Fitting a nanobody to a helical face of RepC

How does a protein grip an oily patch ringed with charges? It has to cover the nonpolar side chains while finding partners for any polar groups it takes away from water. That is the problem at this largely helical site on RepC, a replication initiation protein from Rhizobium. Every structure and binding effect described here is a computed prediction, not a measurement.

The target sequence is: SLNAGDLGTACPDAMEFIGDVRSDRDLIMGVSRMRGAFGVSASGWEEATREIGALCASATLVYVVQMQTRPAPGSDPIKNAGGYFRAMVRLIKAGQVDLPREIFKMKTVHL

The starting binder, a 122-residue nanobody, is: QVQLQESGGGLVQAGGSLRLSCAASGRTISTYNTGWFRQAPGKEREFVAAVSGKRGTTYNADSVKGRFTISRDNAKNTVSLQMNSLKPEDTAVYYCAAGEKSSILVEDFDYWGQGTQVTVSS

A model of the two together, with the target as the first chain:
Amino acid sequence: SLNAGDLGTACPDAMEFIGDVRSDRDLIMGVSRMRGAFGVSASGWEEATREIGALCASATLVYVVQMQTRPAPGSDPIKNAGGYFRAMVRLIKAGQVDLPREIFKMKTVHL
Amino acid sequence: QVQLQESGGGLVQAGGSLRLSCAASGRTISTYNTGWFRQAPGKEREFVAAVSGKRGTTYNADSVKGRFTISRDNAKNTVSLQMNSLKPEDTAVYYCAAGEKSSILVEDFDYWGQGTQVTVSS
Repeated sequence: SLNAGDLGTACPDAMEFIGDVRSDRDLIMGVSRMRGAFGVSASGWEEATREIGALCASATLVYVVQMQTRPAPGSDPIKNAGGYFRAMVRLIKAGQVDLPREIFKMKTVHL
Repeated sequence: QVQLQESGGGLVQAGGSLRLSCAASGRTISTYNTGWFRQAPGKEREFVAAVSGKRGTTYNADSVKGRFTISRDNAKNTVSLQMNSLKPEDTAVYYCAAGEKSSILVEDFDYWGQGTQVTVSS
């Protein structure tokens, strides 16, 4: 399952800019505040939260920002966080990306 | 409590480079999240780049990724912004800012410099 604690381990660089997060609610509120600064429009955010839920949308954006900040070896750089975020939301909605699994993998990379 | 002073602004042709510097006094800059913001005429102040106090993590706005690099020199108590491949759209007053909260939002930065003008001619 997906929770704020896993993001602290998996996405420590991105979480440095979200604030003190002690609960899933803190995560949702913090990311919602920051989404515009990360390049996600209000309408794009509303659509994402409607389609995959607020917690999953928040975790998705944190994941994208983490990948921008510290890209995986051999990966292409993310030039447009907003566009990448929308693409990820579509893949998650379609069942083609398992975000909790991707977050778990990131935890092992940063240990 | 911390005082910030920008330098390095000026006039430069499109495609050129400038390096902005922000000197901090009163407190050690590494205890703050610090960053650069800019404001063009008629526009709101917008985020450019930040470096976190704890981990030293940097983050750049999408509009400047790959062109601008923020760095911090703890020995000199300064934060710098290297600006390459400048465009007319980068023309703005650039502000150095520091805050105690983890954030990249304007409202979460408590201390501000007076700003330095950067003008990029076409």

Numbering runs sequentially along each chain, not by an antibody scheme. The target's patch comprises Phe17, Met34, Ala37, Phe38 and Val65, with acidic Asp13 and Glu16, basic Arg33 and polar Gln68 nearby. The binder meets it mainly through its CDR2 and CDR3 loops. Each mutant is made from the best design so far, the incumbent, and every edit is to the binder.

Carrying Thr58 to Arg, the binder is predicted to bind better than the starting design. This CDR2 threonine only grazes the target's Phe17 and Thr69, and arginine merely brushes Thr69. Next door, binder Tyr59 gains packing against target Gln68, while binder Ser102 loses a hydrogen bond. Any benefit is probably indirect. Arg58 is carried forward.

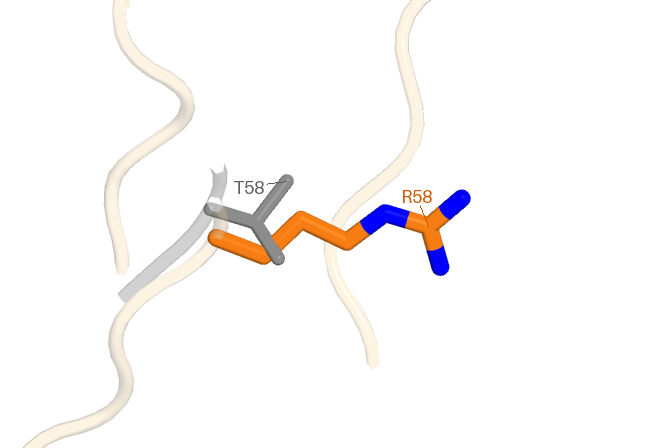
Thr58 to Arg, with the old side chain gray and the new one orange; target residues, blue in these close-ups, are too distant to appear here. In every panel, a dashed line is a polar contact in that particular model; a bond that most other predictions lack is treated as absent in the text.

After Phe109 to Trp, predicted binding deteriorates sharply. Neither ring at this CDR3 position makes lasting contact with the target, though binder Tyr59 loses its packing on target Gln68. The contacts hardly explain so large a drop; the bulkier ring may disturb the loop.

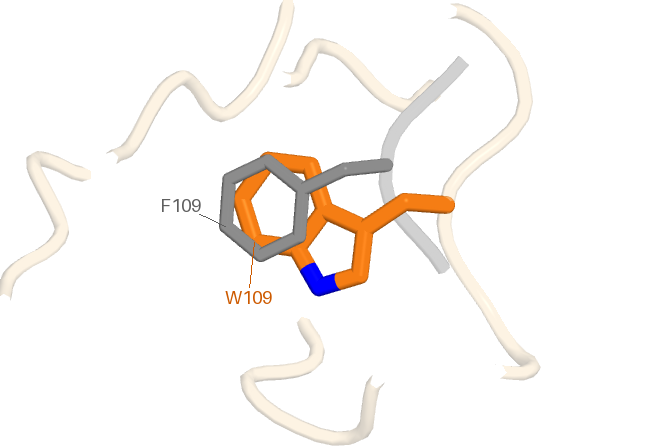
Phe109 to Trp, with no target residue near enough to draw.

Against the incumbent, the Tyr59 to Asn mutant loses heavily on predicted affinity. This CDR2 tyrosine lies against the target's Phe17, Phe38, Val65, Gln68 and Thr69 and hydrogen-bonds to Gln68. With asparagine, no reliable binding arrangement emerges. A short amide presumably cannot replace a ring that covers nonpolar surface and delivers a hydroxyl to its edge.

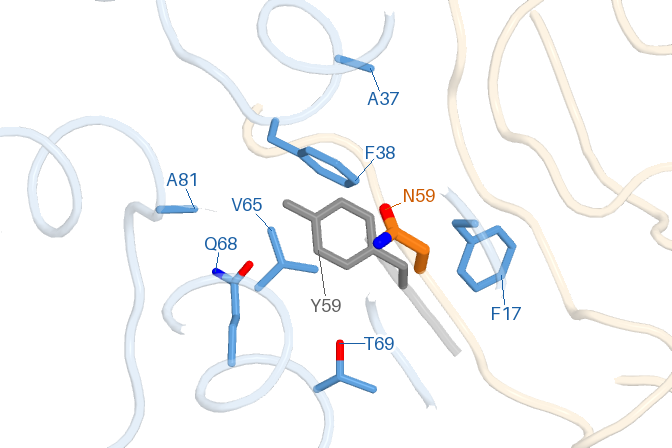
Tyr59 to Asn, with target Phe17, Ala37, Phe38, Val65, Gln68, Thr69 and Ala81.

Glu107 to Leu, in CDR3, is a probable impairment to binding. The incumbent's glutamate barely reaches target Arg33, whereas leucine packs against target Met34 and the binder shifts. Its Phe47 and Val106 find new contacts, but its Asp62, Lys65 and Ser102 lose old ones. The added nonpolar contact apparently fails to repay that rearrangement.

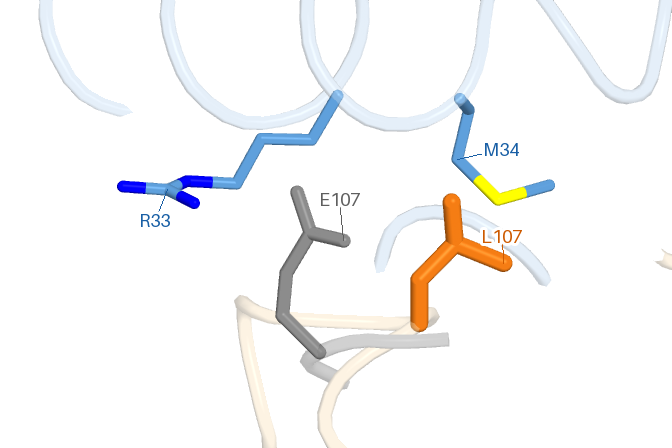
Glu107 to Leu, with the old binder laid onto the new pose beside target Arg33 and Met34.

Thr57 to Leu makes for a much worse binder in the predictions. This CDR2 threonine hydrogen-bonds to target Asp13 and packs against Asp13, Phe17 and Thr69. Leucine touches only Asp13 and Glu16. Binder Arg55 gains a salt bridge to Glu16, but both it and binder Lys54 lose backbone hydrogen bonds to that residue. A small hydroxyl-bearing side chain seems to suit this acidic edge better than a larger hydrocarbon.

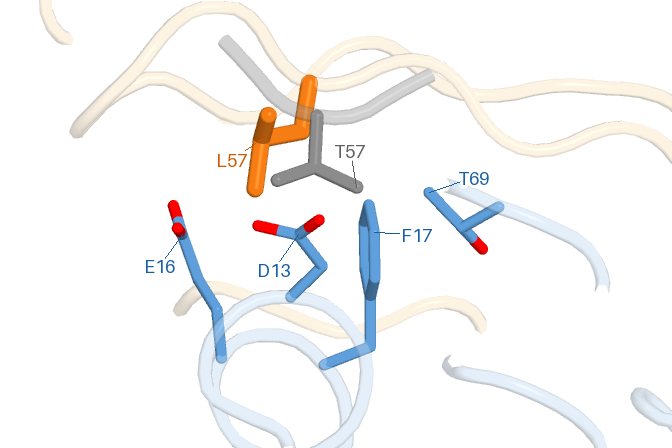
Thr57 to Leu, with target Asp13, Glu16, Phe17 and Thr69.

Pairing Ser52 to Asp with Thr57 to His gives far worse predicted binding than the incumbent's. Ser52, also in CDR2, hydrogen-bonds to target Glu16 and packs against Glu16 and Phe17. The mutant has no dependable pose. Aspartate could repel Glu16, and histidine could crowd Asp13, but their effects cannot be separated.

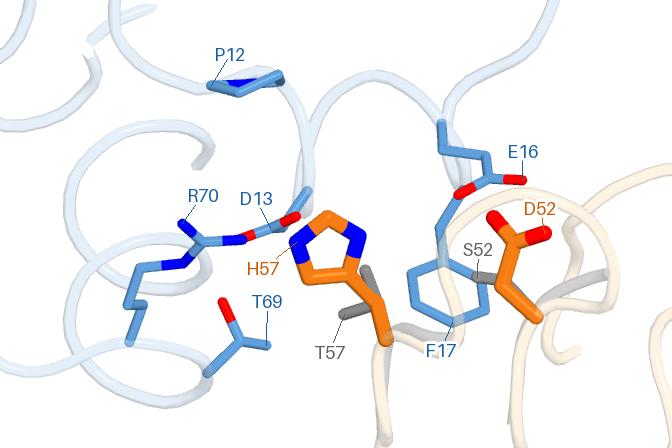
Ser52 to Asp and Thr57 to His, laid onto the earlier pose near target Asp13, Glu16 and Phe17.

With Asp108 to Gln, the binder is predicted to be severely impaired. The CDR3 aspartate forms a salt bridge with target Arg33, which neutral glutamine scarcely touches. Binder Asp62 also loses its hydrogen bond to the backbone of target Ala81. Polarity alone seems a poor substitute for negative charge here.

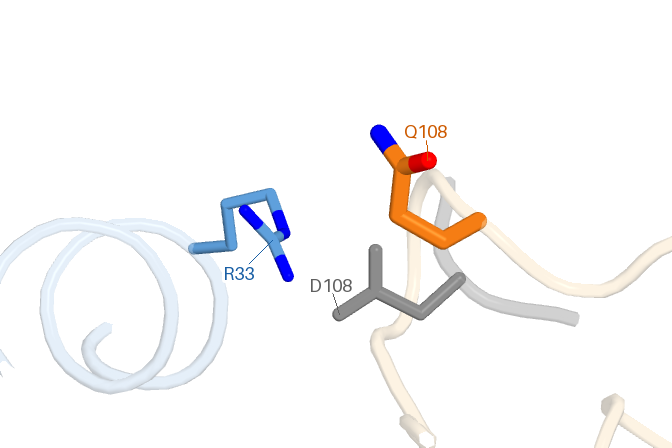
Asp108 to Gln, with the old binder laid onto the new pose beside target Arg33.

After Arg55 to Lys together with Ile104 to Val, modelled binding deteriorates. In CDR2, Arg55 packs against the target's Pro12 and Glu16, bonds to Glu16 through its backbone, and forms a salt bridge with Asp13, despite the like charge of target Arg70 nearby. Lysine keeps only the Glu16 contacts. In CDR3, Ile104 covers the target's Phe17, Met34, Ala37 and Phe38, while the shorter valine reaches just Phe17 and Ala37. Both edits look conservative, yet both shed contacts, and either could be responsible.

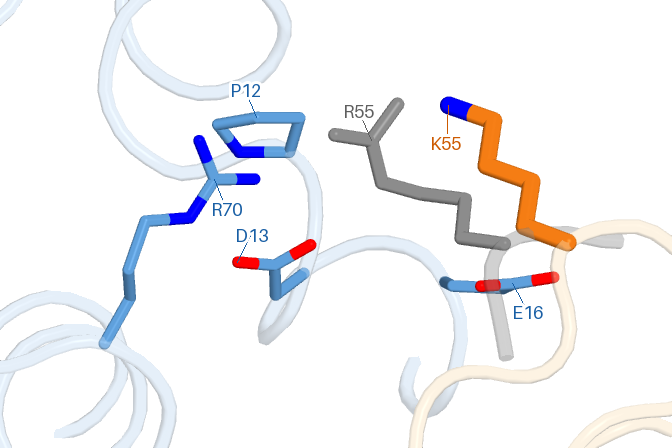
Arg55 to Lys, one of the paired edits, with target Pro12, Asp13, Glu16 and Arg70.

The Ser52 to Gln mutant loses to the incumbent by a wide margin on predicted affinity. Serine's close fit against target Glu16 and Phe17 gives way to no trustworthy pose. Glutamine can also donate hydrogen bonds, so its length is the likelier difficulty.

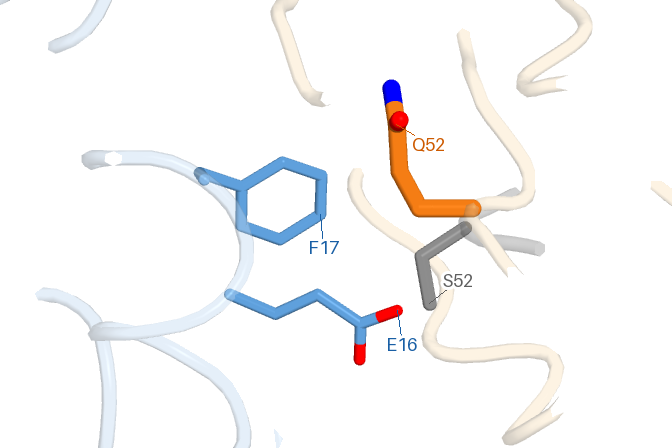
Ser52 to Gln, with target Glu16 and Phe17.

Ser52 to Lys is a probable major impairment. A positive charge might seem a natural replacement for serine's hydrogen bond to target Glu16, but again no convincing complex forms. With glutamine's result, this suggests that space matters more than charge here.

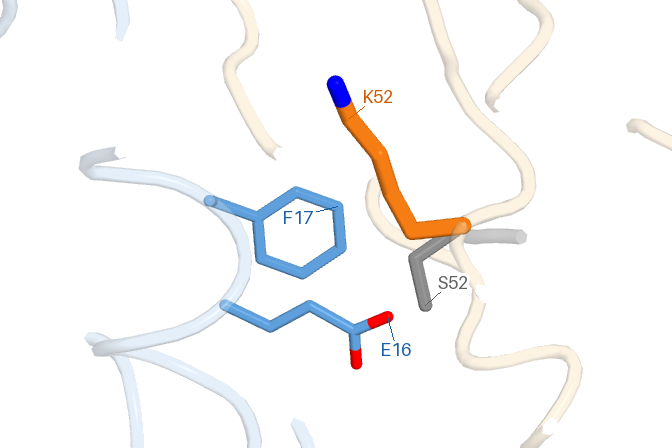
Ser52 to Lys, with target Glu16 and Phe17.

Thr28 to Ser combined with Ile104 to Leu makes for a better predicted binder. Position 28, in CDR1, has no steady target contact either way. Leucine covers the same target residues as isoleucine: Phe17, Met34, Ala37 and Phe38. Its different branching may fit them better, but the contacts do not show this, and neither edit is tested alone. Both join the incumbent.

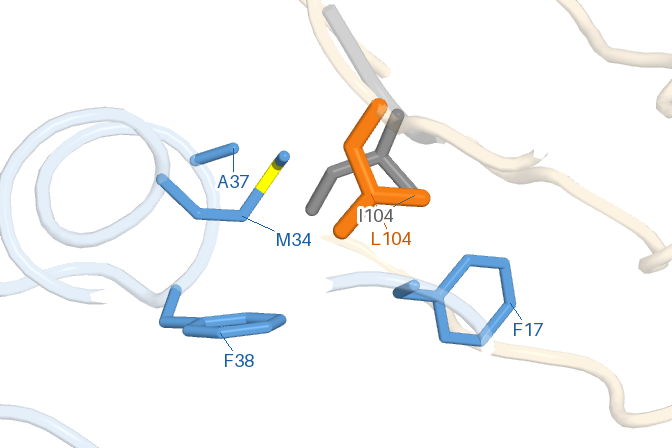
Ile104 to Leu, one of the paired edits, with target Phe17, Met34, Ala37 and Phe38.

Asn33 to Asp with Arg55 to Tyr comes out far worse than the incumbent in predicted binding. The binder's Asn33, in CDR1, only skims target Phe17, while Arg55 supplies the salt bridge to target Asp13. No reliable pose remains. Adding an acid and removing a base plausibly both hurt near an acidic surface, though their shares are unknown.

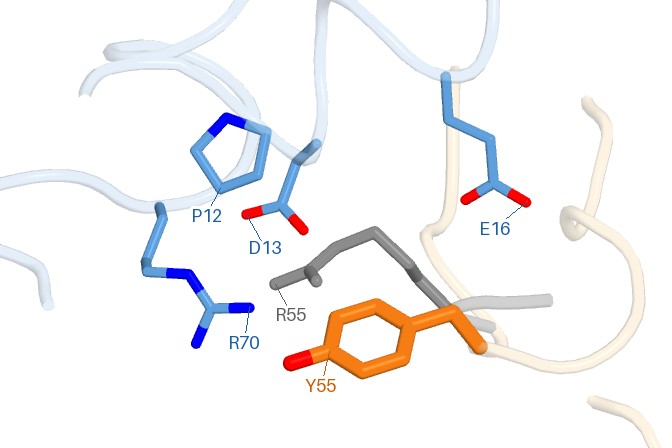
Arg55 to Tyr, one of the paired edits, laid onto the earlier pose with target Pro12, Asp13, Glu16 and Arg70.

Carrying Arg55 to His and Leu104 to Met, the binder is expected to bind much more weakly. Histidine adds a hydrogen bond to target Glu16 but gives up Pro12 and the Asp13 salt bridge. Methionine touches the same four target residues as leucine, while binder Tyr59 loses packing on target Gln68 and Thr69. The missing salt bridge is a reasonable suspect, but methionine is not cleared.

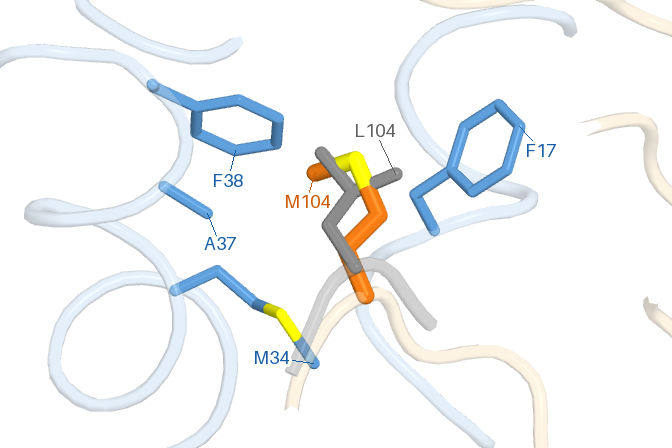
Leu104 to Met, one of the paired edits, with target Phe17, Met34, Ala37 and Phe38.

After Ser102 to Asn, predicted binding remains comparable. The CDR3 serine packs against target Glu16, and asparagine adds a hydrogen bond to it. Binder Thr57 also bonds to Glu16 and binder Glu107 pairs with target Arg33, while binder Arg55 loses packing on target Asp13. New polar bonds may do little more than replace bonds to water. Ser102 stays.

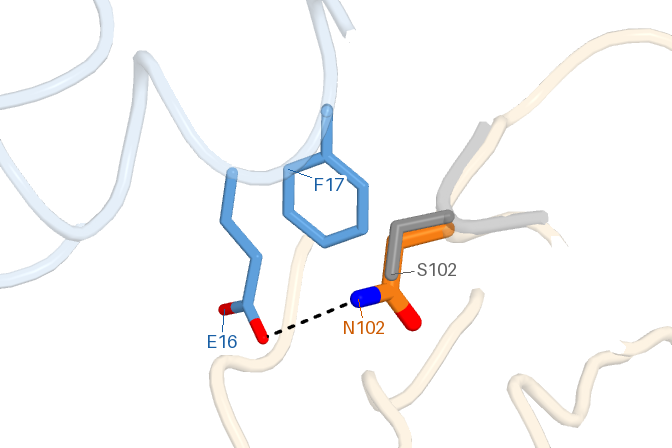
Ser102 to Asn, with target Glu16 and Phe17.

The mutant combining Ser52 to Ile and Tyr59 to Leu loses badly on predicted affinity. It removes the hydroxyls that bond to target Glu16 and Gln68, along with tyrosine's broad ring, and yields no credible pose. Either edit could suffice, since both positions have already proved sensitive.

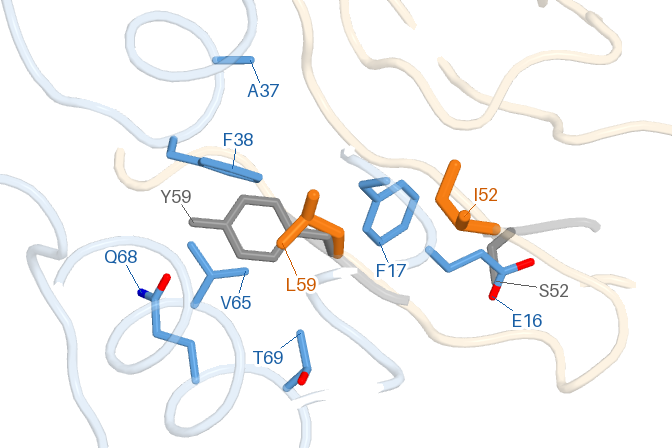
Ser52 to Ile and Tyr59 to Leu, laid onto the earlier pose with target residues including Glu16, Phe17, Phe38 and Gln68.

Gly99 to Ser is a probable improvement in binding. Neither residue at this CDR3 position holds a contact with the target. However, binder Ser102 now packs against target Phe17 and hydrogen-bonds to the backbones of Glu16 and Gly19, while binder Lys54, Tyr59 and Asp62 each lose a contact. Serine is less flexible than glycine and may settle the loop into a useful shape. Ser99 is kept.

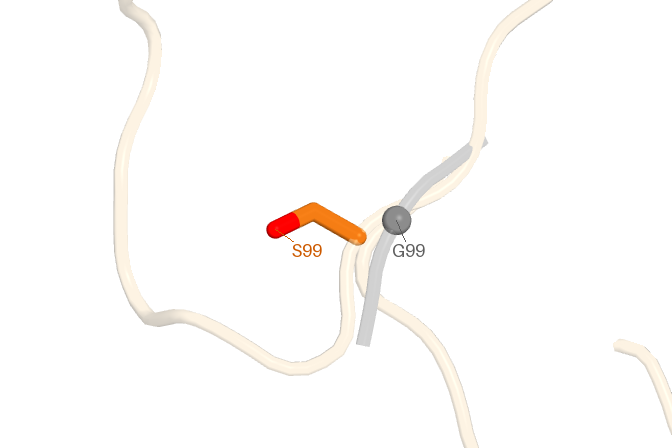
Gly99 to Ser, with no target residue near enough to draw.

The best design overall therefore carries Thr28 to Ser, Thr58 to Arg, Gly99 to Ser and Ile104 to Leu. It is predicted to bind far better than the start, with a confidently modelled interface.

Its sequence is: QVQLQESGGGLVQAGGSLRLSCAASGRSISTYNTGWFRQAPGKEREFVAAVSGKRGTRYNADSVKGRFTISRDNAKNTVSLQMNSLKPEDTAVYYCAASEKSSLLVEDFDYWGQGTQVTVSS

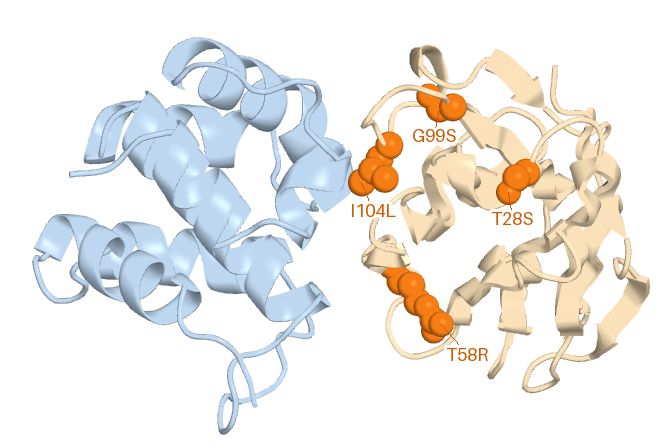
The whole final complex, with the target pale blue, the binder pale orange and the changed side chains as orange spheres.

For the target's nonpolar patch, the predictions favor tyrosine at binder position 59, reaching to Gln68, and leucine at 104, with Leu105 lying against the target's Arg33 and Met34. For the acidic edge at Asp13 and Glu16, they favor small hydroxyl-bearing residues at 52 and 57 and, on evidence from paired edits only, arginine at 55. Opposite target Arg33, they favor aspartate at 108. Position 102 accepts serine or asparagine, and Arg58 and Ser99 appear to help indirectly. The predictions argue against enlarging Ser52, removing the ring of Tyr59, neutralizing Asp108, placing leucine at 57 or 107, or putting tryptophan at 109.